Student: The target is a bacterial HicB-like antitoxin of toxin-antitoxin system domain-containing protein.

Target sequence: MNAIYKLPLILEPQPEGGYTITCPLLPNLITEADTLEEVIPNVSDALQALIEAYQDLNQPLPAVLMPI

Starting antibody Fv, numbered sequentially along the heavy (H:) and light (L:) chains: VH: QVQLVQSGGEVKKPGASVKVSCKASGYTFTNSYISWVRQAPGQGLEWMGWIDPEDGDTNYEQKFQGRVTMTTDTSTGTAYMELRSLTSDDTAVYYCARDSFYFKRRKQFGGLGVWGQGTTVTVSS VL: DIQLTQSPDSLAVSLGERATINCKSSQSLLGRGRLRNYLAWYQQKPGQPPKLLIYWASNRASGVPDRFSGSGSGTDFTLTISSLQAEDVAVYYCQQDYSDPHTFGGGTKVDIK

Co-folded model of the target and the binder:
């Protein structure tokens, strides 16, 4: 991944521990982390997978994912 | 432009083995699993298993455990499924498919967005 | 293993009318965060591989017409074709990918009445 993204993230604590991670600007970006240290790596992984999935399905990238 | 192209159809006798290839292009081969799904004539879809090209890890449906081997060649971007000890019940179209929404760190799946064209395997006595 | 039961096995619908296909799971497909259901819908026409229509229970794949919609949560899911067209004659499958093995439903054949 060669670009820098500024994404607002919402972390909601799960009752069983850990966090549900969502992004208001990317409704399909839904993932989770067991610790705060895992948030950035897990989001980066999910974001890369979404970008590749948009390519798989010939969907245009959302504007928030376009380089500056 | 993401494509999965499979090897051609095969006719086999009972007891033989078949190895189906699945050539991937248009994406980074190691970023997602390849799943294998088969369909007997007039029947529904049957999940066989997946392989992670990054490390070779596999998970097979129990009925195929011991008879199937899934492998990859990352230098060519090709996945393989070998099914041994064939019987007439193995006559089917075999598909490879890529999960288009695979979040690797959390092992979250969304669906099989890209399918190969299918490989017909006929097992006749 | 999670079992998926589709109903009906087949249905015939007049052009322009609604087709409804159900998929029931033996276990909840709602993920740990309680936001995402791990269910997909596929369309398969004779001689072709399946085509992904719906992912995560309700998201339409690109290029899939607006008349296709997915709904439901937990164990009960529905694929709706709001106004059936001739090109929609196919077999439809649900699949769960919540846990291994990633089981398919038995399929629902949709025809024009």
């Amino acid at each position: 991944m060669n670009a820098i993204y500024k994404l607002p993230l919402i972390l909601e604590p799960q009752p069983e521990g850990g966090y549900t991670i969502t992004c208001p600007l990317l409704p399909n970006l839904i993932t989770e982390a067991d610790t705060l240290e895992e948030v950035i790596p897990n989001v980066s992984d999910a974001l890369q997978a979404l970008i590749e999935a948009y390519q798989d399905l010939n969907q245009p990238l959302p504007a928030v994912l376009m380089p500056i | 432009q993401v494509q999965l192209v499979q090897s051609g159809g095969e006719v086999k006798k009972p007891g033989a083995s078949v190895k189906v290839s699945c050539k991937a292009s248009g994406y980074t081969f190691t970023n997602s699993y390849i799943s294998w799904v088969r369909q007997a004539p007039g029947q529904g879809l049957e999940w066989m298993g997946w392989i992670d090209p990054e490390d070779g890890d596999t998970n097979y449906e129990q009925k195929f455990q011991g008879r199937v081997t899934m492998t990859t060649d990352t230098s060519t971007g090709t996945a393989y499924m070998e099914l041994r000890s064939l019987t007439s019940d193995d006559t089917a179209v075999y598909y490879c498919a890529r999960d288009s929404f695979y979040f690797k760190r959390r092992k979250q799946f969304g669906g099989l967005g890209v399918w190969g064209q299918g490989t017909t395997v006929t097992v006749s006595s | 293993d999670i079992q998926l039961t589709q109903s009906p096995d087949s249905l015939a619908v007049s052009l322009g009318e609604r087709a409804t296909i159900n998929c029931k799971s033996s276990q909840s497909l709602l993920g740990r965060g309680r936001l995402r259901n791990y269910l997909a819908w596929y369309q398969q026409k004779p001689g072709q591989p399946p085509k992904l229509l719906i992912y995560w229970a309700s998201n339409r794949a690109s290029g899939v017409p607006d008349r296709f919609s997915g709904s439901g949560s937990g164990t009960d899911f529905t694929l709706t074709i709001s106004s059936l067209q001739a090109e929609d004659v196919a077999v439809y499958y649900c699949q769960q990918d919540y846990s291994d093995p990633h089981t398919f439903g038995g399929g629902t054949k949709v025809d024009i009445k």

Tutor: All structures and binding outcomes here are computer predictions, not measurements.

Student: How does H:R105G+H:R106N affect the bound state?

Tutor: It is predicted to be destabilised. In CDR-H3, H:Arg105 lies against the target's Pro41, Asn42 and Asp45, hydrogen-bonding to Asn42, while H:Arg106 forms salt bridges with its Glu32 and Asp34. Glycine and asparagine give up reach and positive charge beside an acidic surface. The variant has no reliable pose, and either substitution could be responsible.

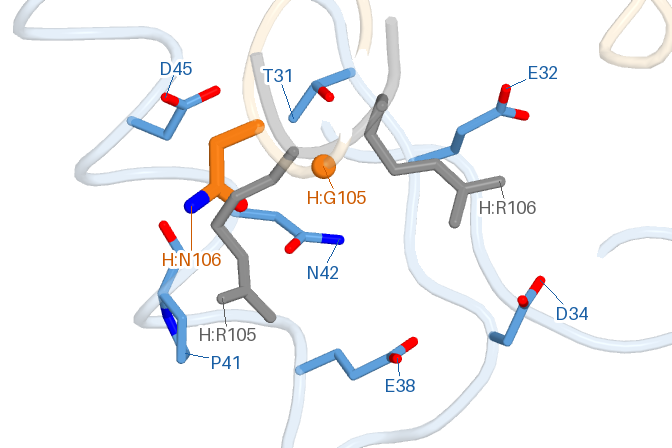
H:R105G+H:R106N near the target's Glu32, Asp34, Asn42 and Asp45, with old side chains gray, new ones orange and target residues blue. Each close-up shows one of several predicted models, with close polar atoms joined by dashes; the description keeps to bonds found in a majority of the models.

Student: Which way does binding go with H:F101M+H:R105P+L:A61N?

Tutor: Downward, in the prediction. H:Phe101 rests on the target's helical Ala53 and Leu57, whereas L:Ala61 only grazes the target. Methionine removes the ring, and proline cannot supply the hydrogen bonding of H:Arg105. These are plausible costs, though the new pose is too uncertain to check.

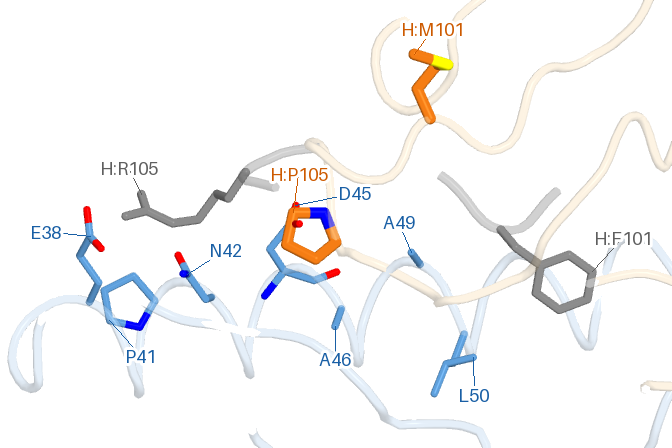
H:F101M and H:R105P near the target's Asn42, Asp45 and Leu50.

Student: What is the expected outcome of H:F103Y?

Tutor: Binding is likely impaired. H:Phe103 sits on a nonpolar patch, the target's Ala46, Ala49 and Leu50. Adding just a hydroxyl leaves no dependable pose, suggesting that this spot tolerates extra polarity or size poorly.

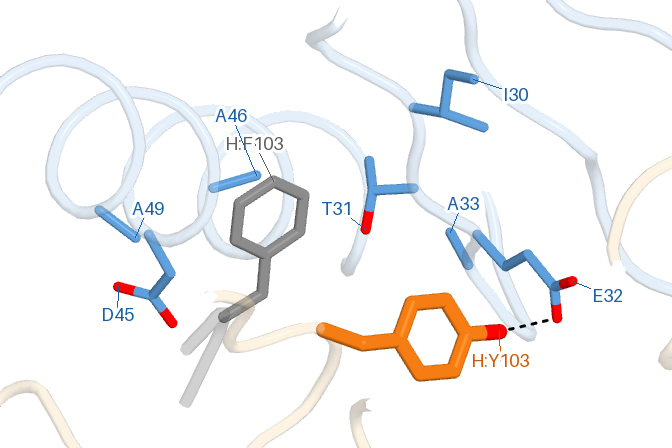
H:F103Y with the target's Asp45, Ala46 and Ala49.

Student: Does H:L112M+L:Y38F hold onto the target as well as before?

Tutor: No, it is predicted to hold less well, and its placement is uncertain. Neither H:Leu112 in CDR-H3 nor L:Tyr38 in CDR-L1 touches the target steadily beforehand, so contacts do not explain this.

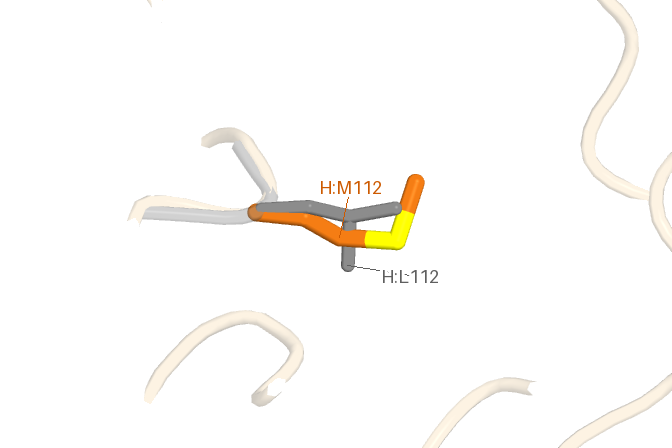
H:L112M, with no target residue close enough to show.

Student: Where does affinity move with H:F101R+H:Y102K+L:Y55F?

Tutor: Predicted affinity falls, and no clear pose emerges. Arginine puts a charge where H:Phe101 meets nonpolar side chains, and phenylalanine lacks the hydroxyl with which the framework's L:Tyr55 can bond to the target's Asn28. H:Tyr102 only brushes the target's Ala49. The effects cannot be separated.

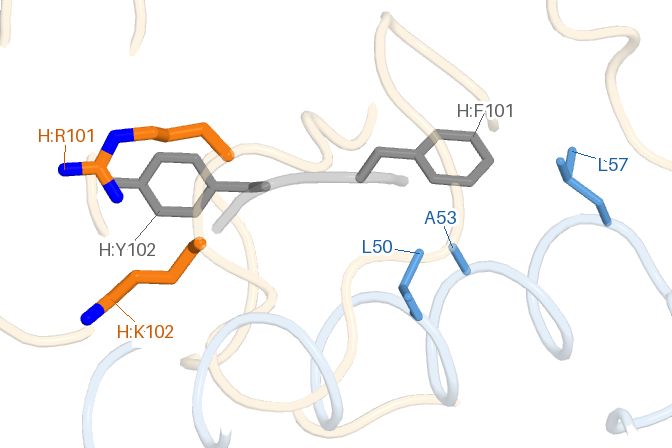
H:F101R+H:Y102K near the target's Leu50, Ala53 and Leu57.

Student: Does H:Y27L leave binding better or worse?

Tutor: Better, by prediction, so it becomes the best design so far. Neither tyrosine nor leucine at this CDR-H1 position makes steady target contact, and H:Val2 loses its packing on the target's Asp56. The contacts leave the gain unexplained.

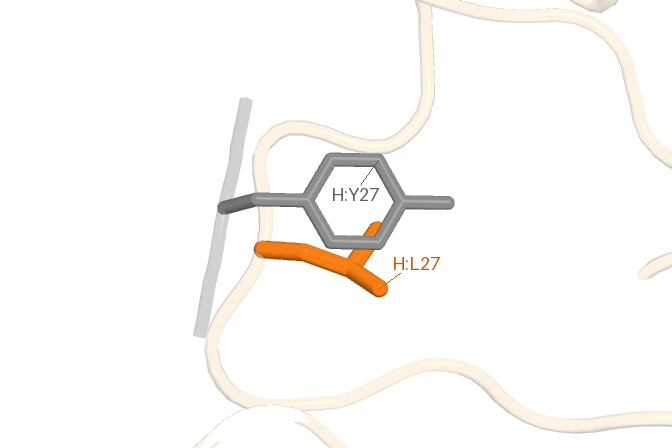
H:Y27L, with no target residue within drawing range.

Student: What does H:R105D+L:R32S do to the bound state?

Tutor: It is greatly destabilised in the prediction, with no trustworthy pose. L:Arg32, in CDR-L1, forms salt bridges with the target's Glu16, Glu32 and Asp34, which serine cannot do. H:Asp105 would also bring negative charge near the target's Asp45. Both lost attraction and new repulsion may contribute.

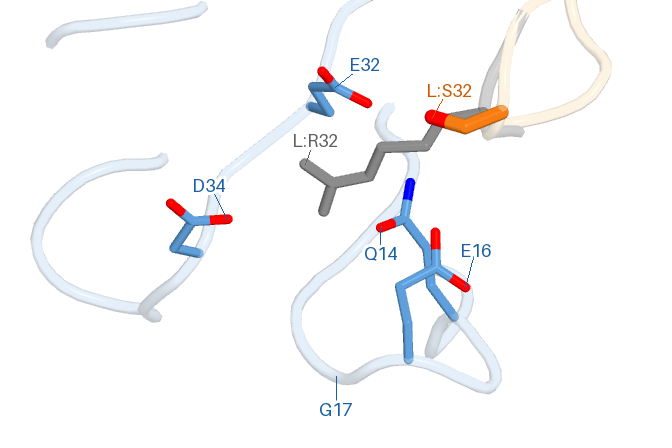
L:R32S near the target's Glu16, Glu32 and Asp34.

Student: In which direction does H:F103W+H:Q108L shift binding?

Tutor: Predicted binding deteriorates sharply. H:Gln108 hydrogen-bonds to the target's Thr31 and Ile30 backbone, along a strand, and a leucine side chain cannot. Tryptophan may be too large for the H:Phe103 patch, which would fit the tyrosine result, but no reliable pose supports that inference.

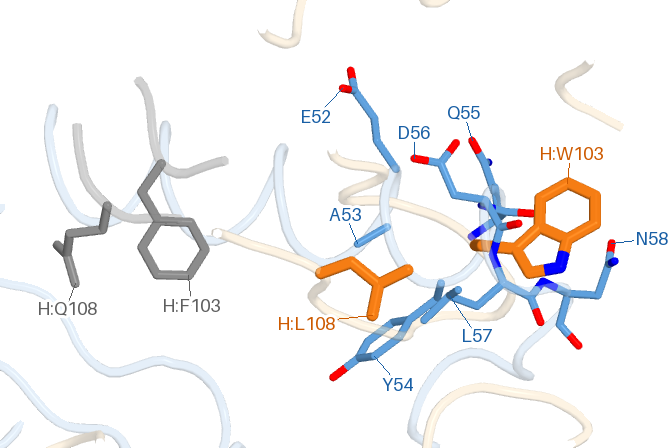
H:F103W+H:Q108L, overlaid on the earlier pose, with the target's Glu52 to Asn58.

Student: What should I expect from H:R106T+H:V114H+L:S62Y?

Tutor: Binding is likely improved, and all three are carried forward. H:Thr106 gives up the salt bridges but still packs against the target's Glu32 and Asn42. H:His114 keeps valine's contact with the target's Asp56, adding a hydrogen bond to its backbone and packing on Leu57. In CDR-L2, L:Tyr62 trades serine's hydrogen bond to the target's Asn58 backbone for packing across Asn58, Gln59 and Pro60. Broader coverage at this end of the helix may outweigh the lost charge.

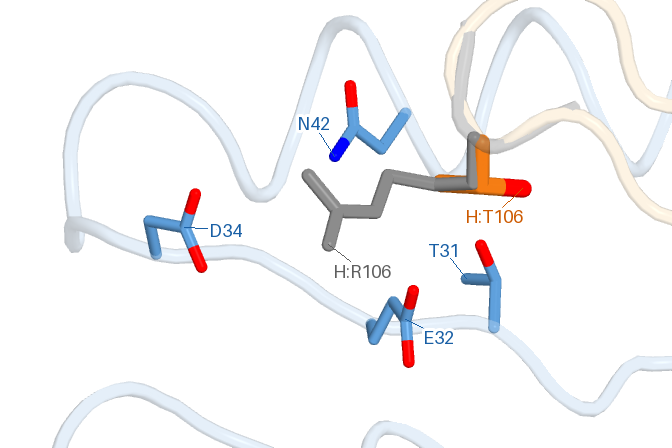
H:R106T with the target's Glu32, Asp34 and Asn42.

Student: With the reversion L:Y62S, is the target held as well?

Tutor: No, the modelled hold is far weaker and the pose becomes uncertain. This isolates L:Tyr62 as important in the current design, probably because its ring covers a stretch of target loop that serine is too small to span.

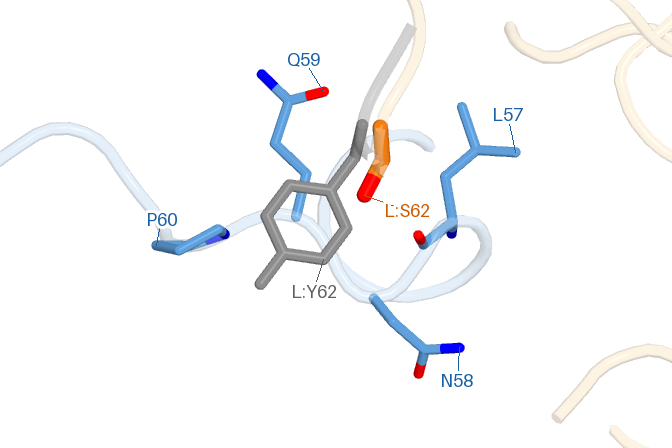
L:Y62S near the target's Asn58, Gln59 and Pro60.

Student: Which way does H:T106N+L:Y55R move affinity?

Tutor: Steeply downward, as computed. H:Asn106 gains a hydrogen bond to the target's Thr31 but loses the packing on Glu32 and Asn42. L:Tyr55 by now only skims the target, and arginine finds no steady partner. H:His114 also loses its contacts with the target's Asp56. Despite some new contacts, the interface seems to shift unfavorably.

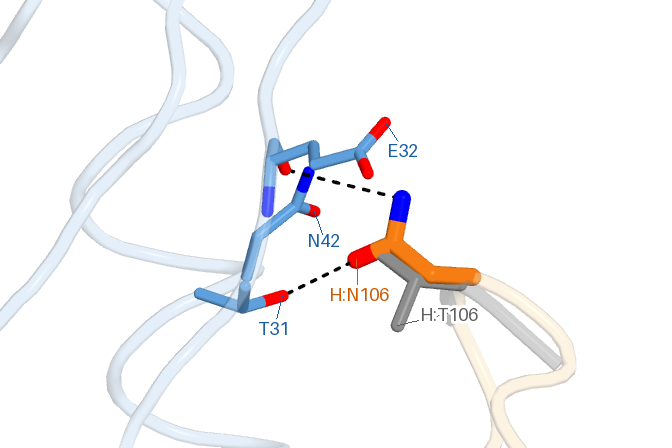
H:T106N with the target's Thr31, Glu32 and Asn42.

Student: Is L:L35Y+L:Y62F better or worse than the best design so far?

Tutor: Worse, by prediction. L:Leu35 packs against the target's Ile30, whereas tyrosine meets Thr20. L:Phe62 rests on the target's Leu57 instead of Asn58 to Pro60, and L:Arg32 loses its salt bridge to the target's Glu16. The hydroxyl of L:Tyr62 may help position its ring, but this pair cannot establish that.

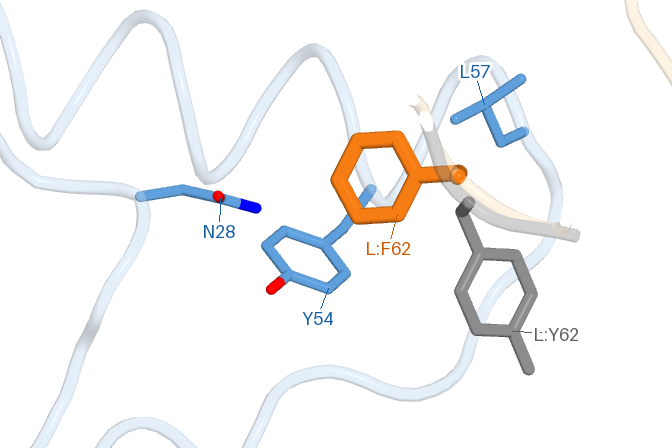
L:Y62F with the target's Asn28, Tyr54 and Leu57.

Student: How does the bound state respond to H:K104N+L:R32K?

Tutor: It is predicted to be much less stable, with no settled pose. H:Lys104 bonds to the target's Asp45 through its backbone, which asparagine could in principle preserve, though the charge goes. L:Lys32 stays positive but lacks arginine's broad guanidinium group, which suits clustered carboxylates. Either loss could matter.

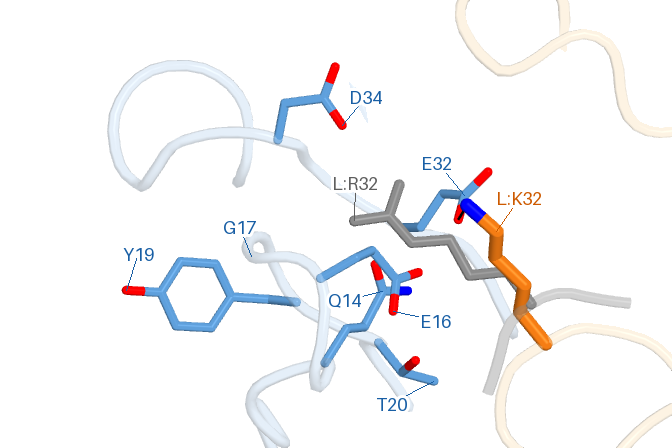
L:R32K with the target's Glu16, Gly17, Glu32 and Asp34.

Student: Does binding rise or fall with H:H114V+L:R36K+L:Y62S?

Tutor: Predicted binding falls a long way, leaving the pose unresolved. Valine undoes the H:His114 substitution, and lysine may not reproduce the hydrogen bonds from L:Arg36 to the target's backbone at Asn28 and Ile30. But L:Y62S alone already causes a large drop, so we learn little about the other two.

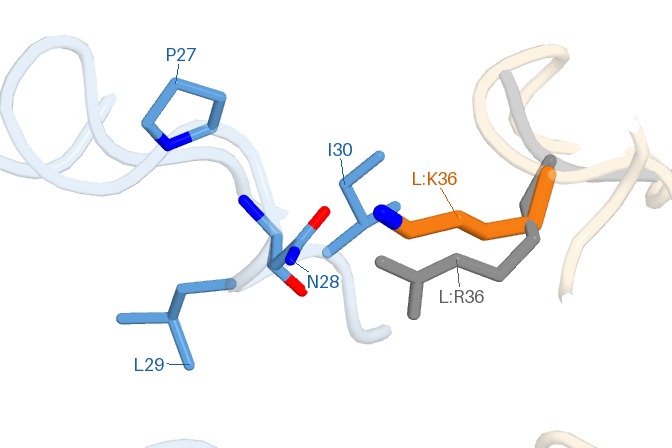
L:R36K near the target's Asn28, Leu29 and Ile30.

Student: What is the outlook for H:F101N+L:R32L?

Tutor: Binding is likely to be severely impaired. In the best design so far, H:Phe101 lies against the target's Leu50, Ala53, Tyr54 and Leu57. Polar asparagine seems ill suited there, as does nonpolar leucine among the acids around L:Arg32. Without a credible pose, that remains chemical inference.

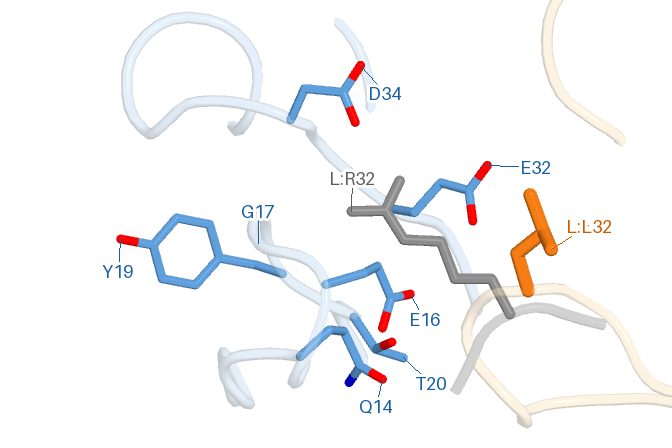
H:F101N+L:R32L, showing the light-chain substitution near the target's Glu16, Glu32 and Asp34.

Student: Does H:R98K+H:S100P hold on as well as the best design so far?

Tutor: Yes, and it is predicted to hold even better, so both are kept. H:Lys98 loses arginine's salt bridge to the target's Asp56. However, H:Pro100 packs against the target's Ala53 and Leu57, where serine in the preceding design only grazes Leu57. Proline's nonpolar ring suits that surface and may stiffen CDR-H3, although its effect is not isolated.

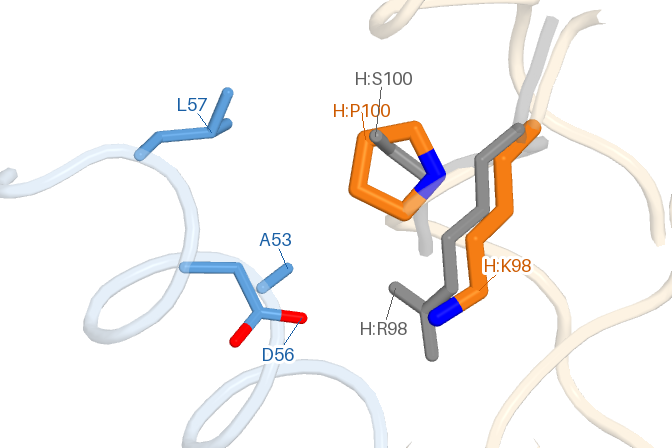
H:R98K+H:S100P with the target's Ala53, Asp56 and Leu57.

Student: Which design is best overall?

Tutor: The one carrying H:Y27L+H:R98K+H:S100P+H:R106T+H:V114H+L:S62Y. It has a confidently modelled interface and far better predicted binding than the start.

Final sequence: VH: QVQLVQSGGEVKKPGASVKVSCKASGLTFTNSYISWVRQAPGQGLEWMGWIDPEDGDTNYEQKFQGRVTMTTDTSTGTAYMELRSLTSDDTAVYYCAKDPFYFKRTKQFGGLGHWGQGTTVTVSS VL: DIQLTQSPDSLAVSLGERATINCKSSQSLLGRGRLRNYLAWYQQKPGQPPKLLIYWASNRAYGVPDRFSGSGSGTDFTLTISSLQAEDVAVYYCQQDYSDPHTFGGGTKVDIK

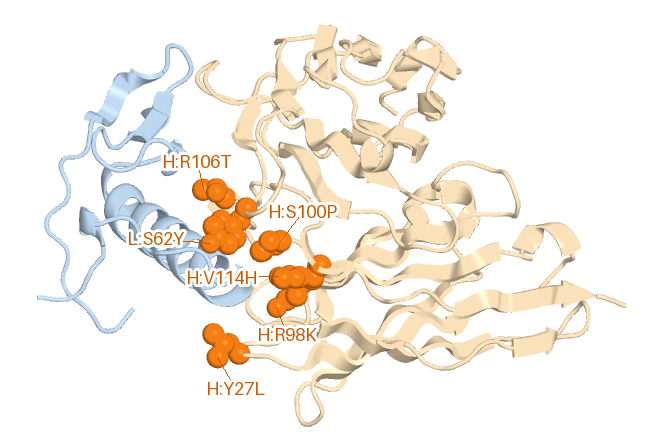
The final complex, with the target pale blue, the binder pale orange and side chains that differ from the start as orange spheres.

Student: What does this target want from a binder?

Tutor: The predictions favor nonpolar rings along the target's helix from Ala46 to Leu57, supplied by H:Pro100, H:Phe101 and H:Phe103. They also favor H:His114 by the target's Asp56 and Leu57, and L:Tyr62 across the following loop. Arginines appear well suited at L:32, facing the target's Glu32 and Asp34, and at H:105, beside its Asn42 and Asp45. H:Gln108 and L:Arg36 provide hydrogen bonds around the target's Ile30, with L:Leu35 packing alongside.

The clearest things to avoid are tyrosine at H:103 and serine at L:62, each unfavorable alone. Replacing H:Phe101, H:Arg105 or L:Arg32 always accompanies weaker predicted binding, though only in combinations. Not every salt bridge needs keeping: those from H:Arg98 and H:Arg106 disappear in favored designs that gain packing elsewhere.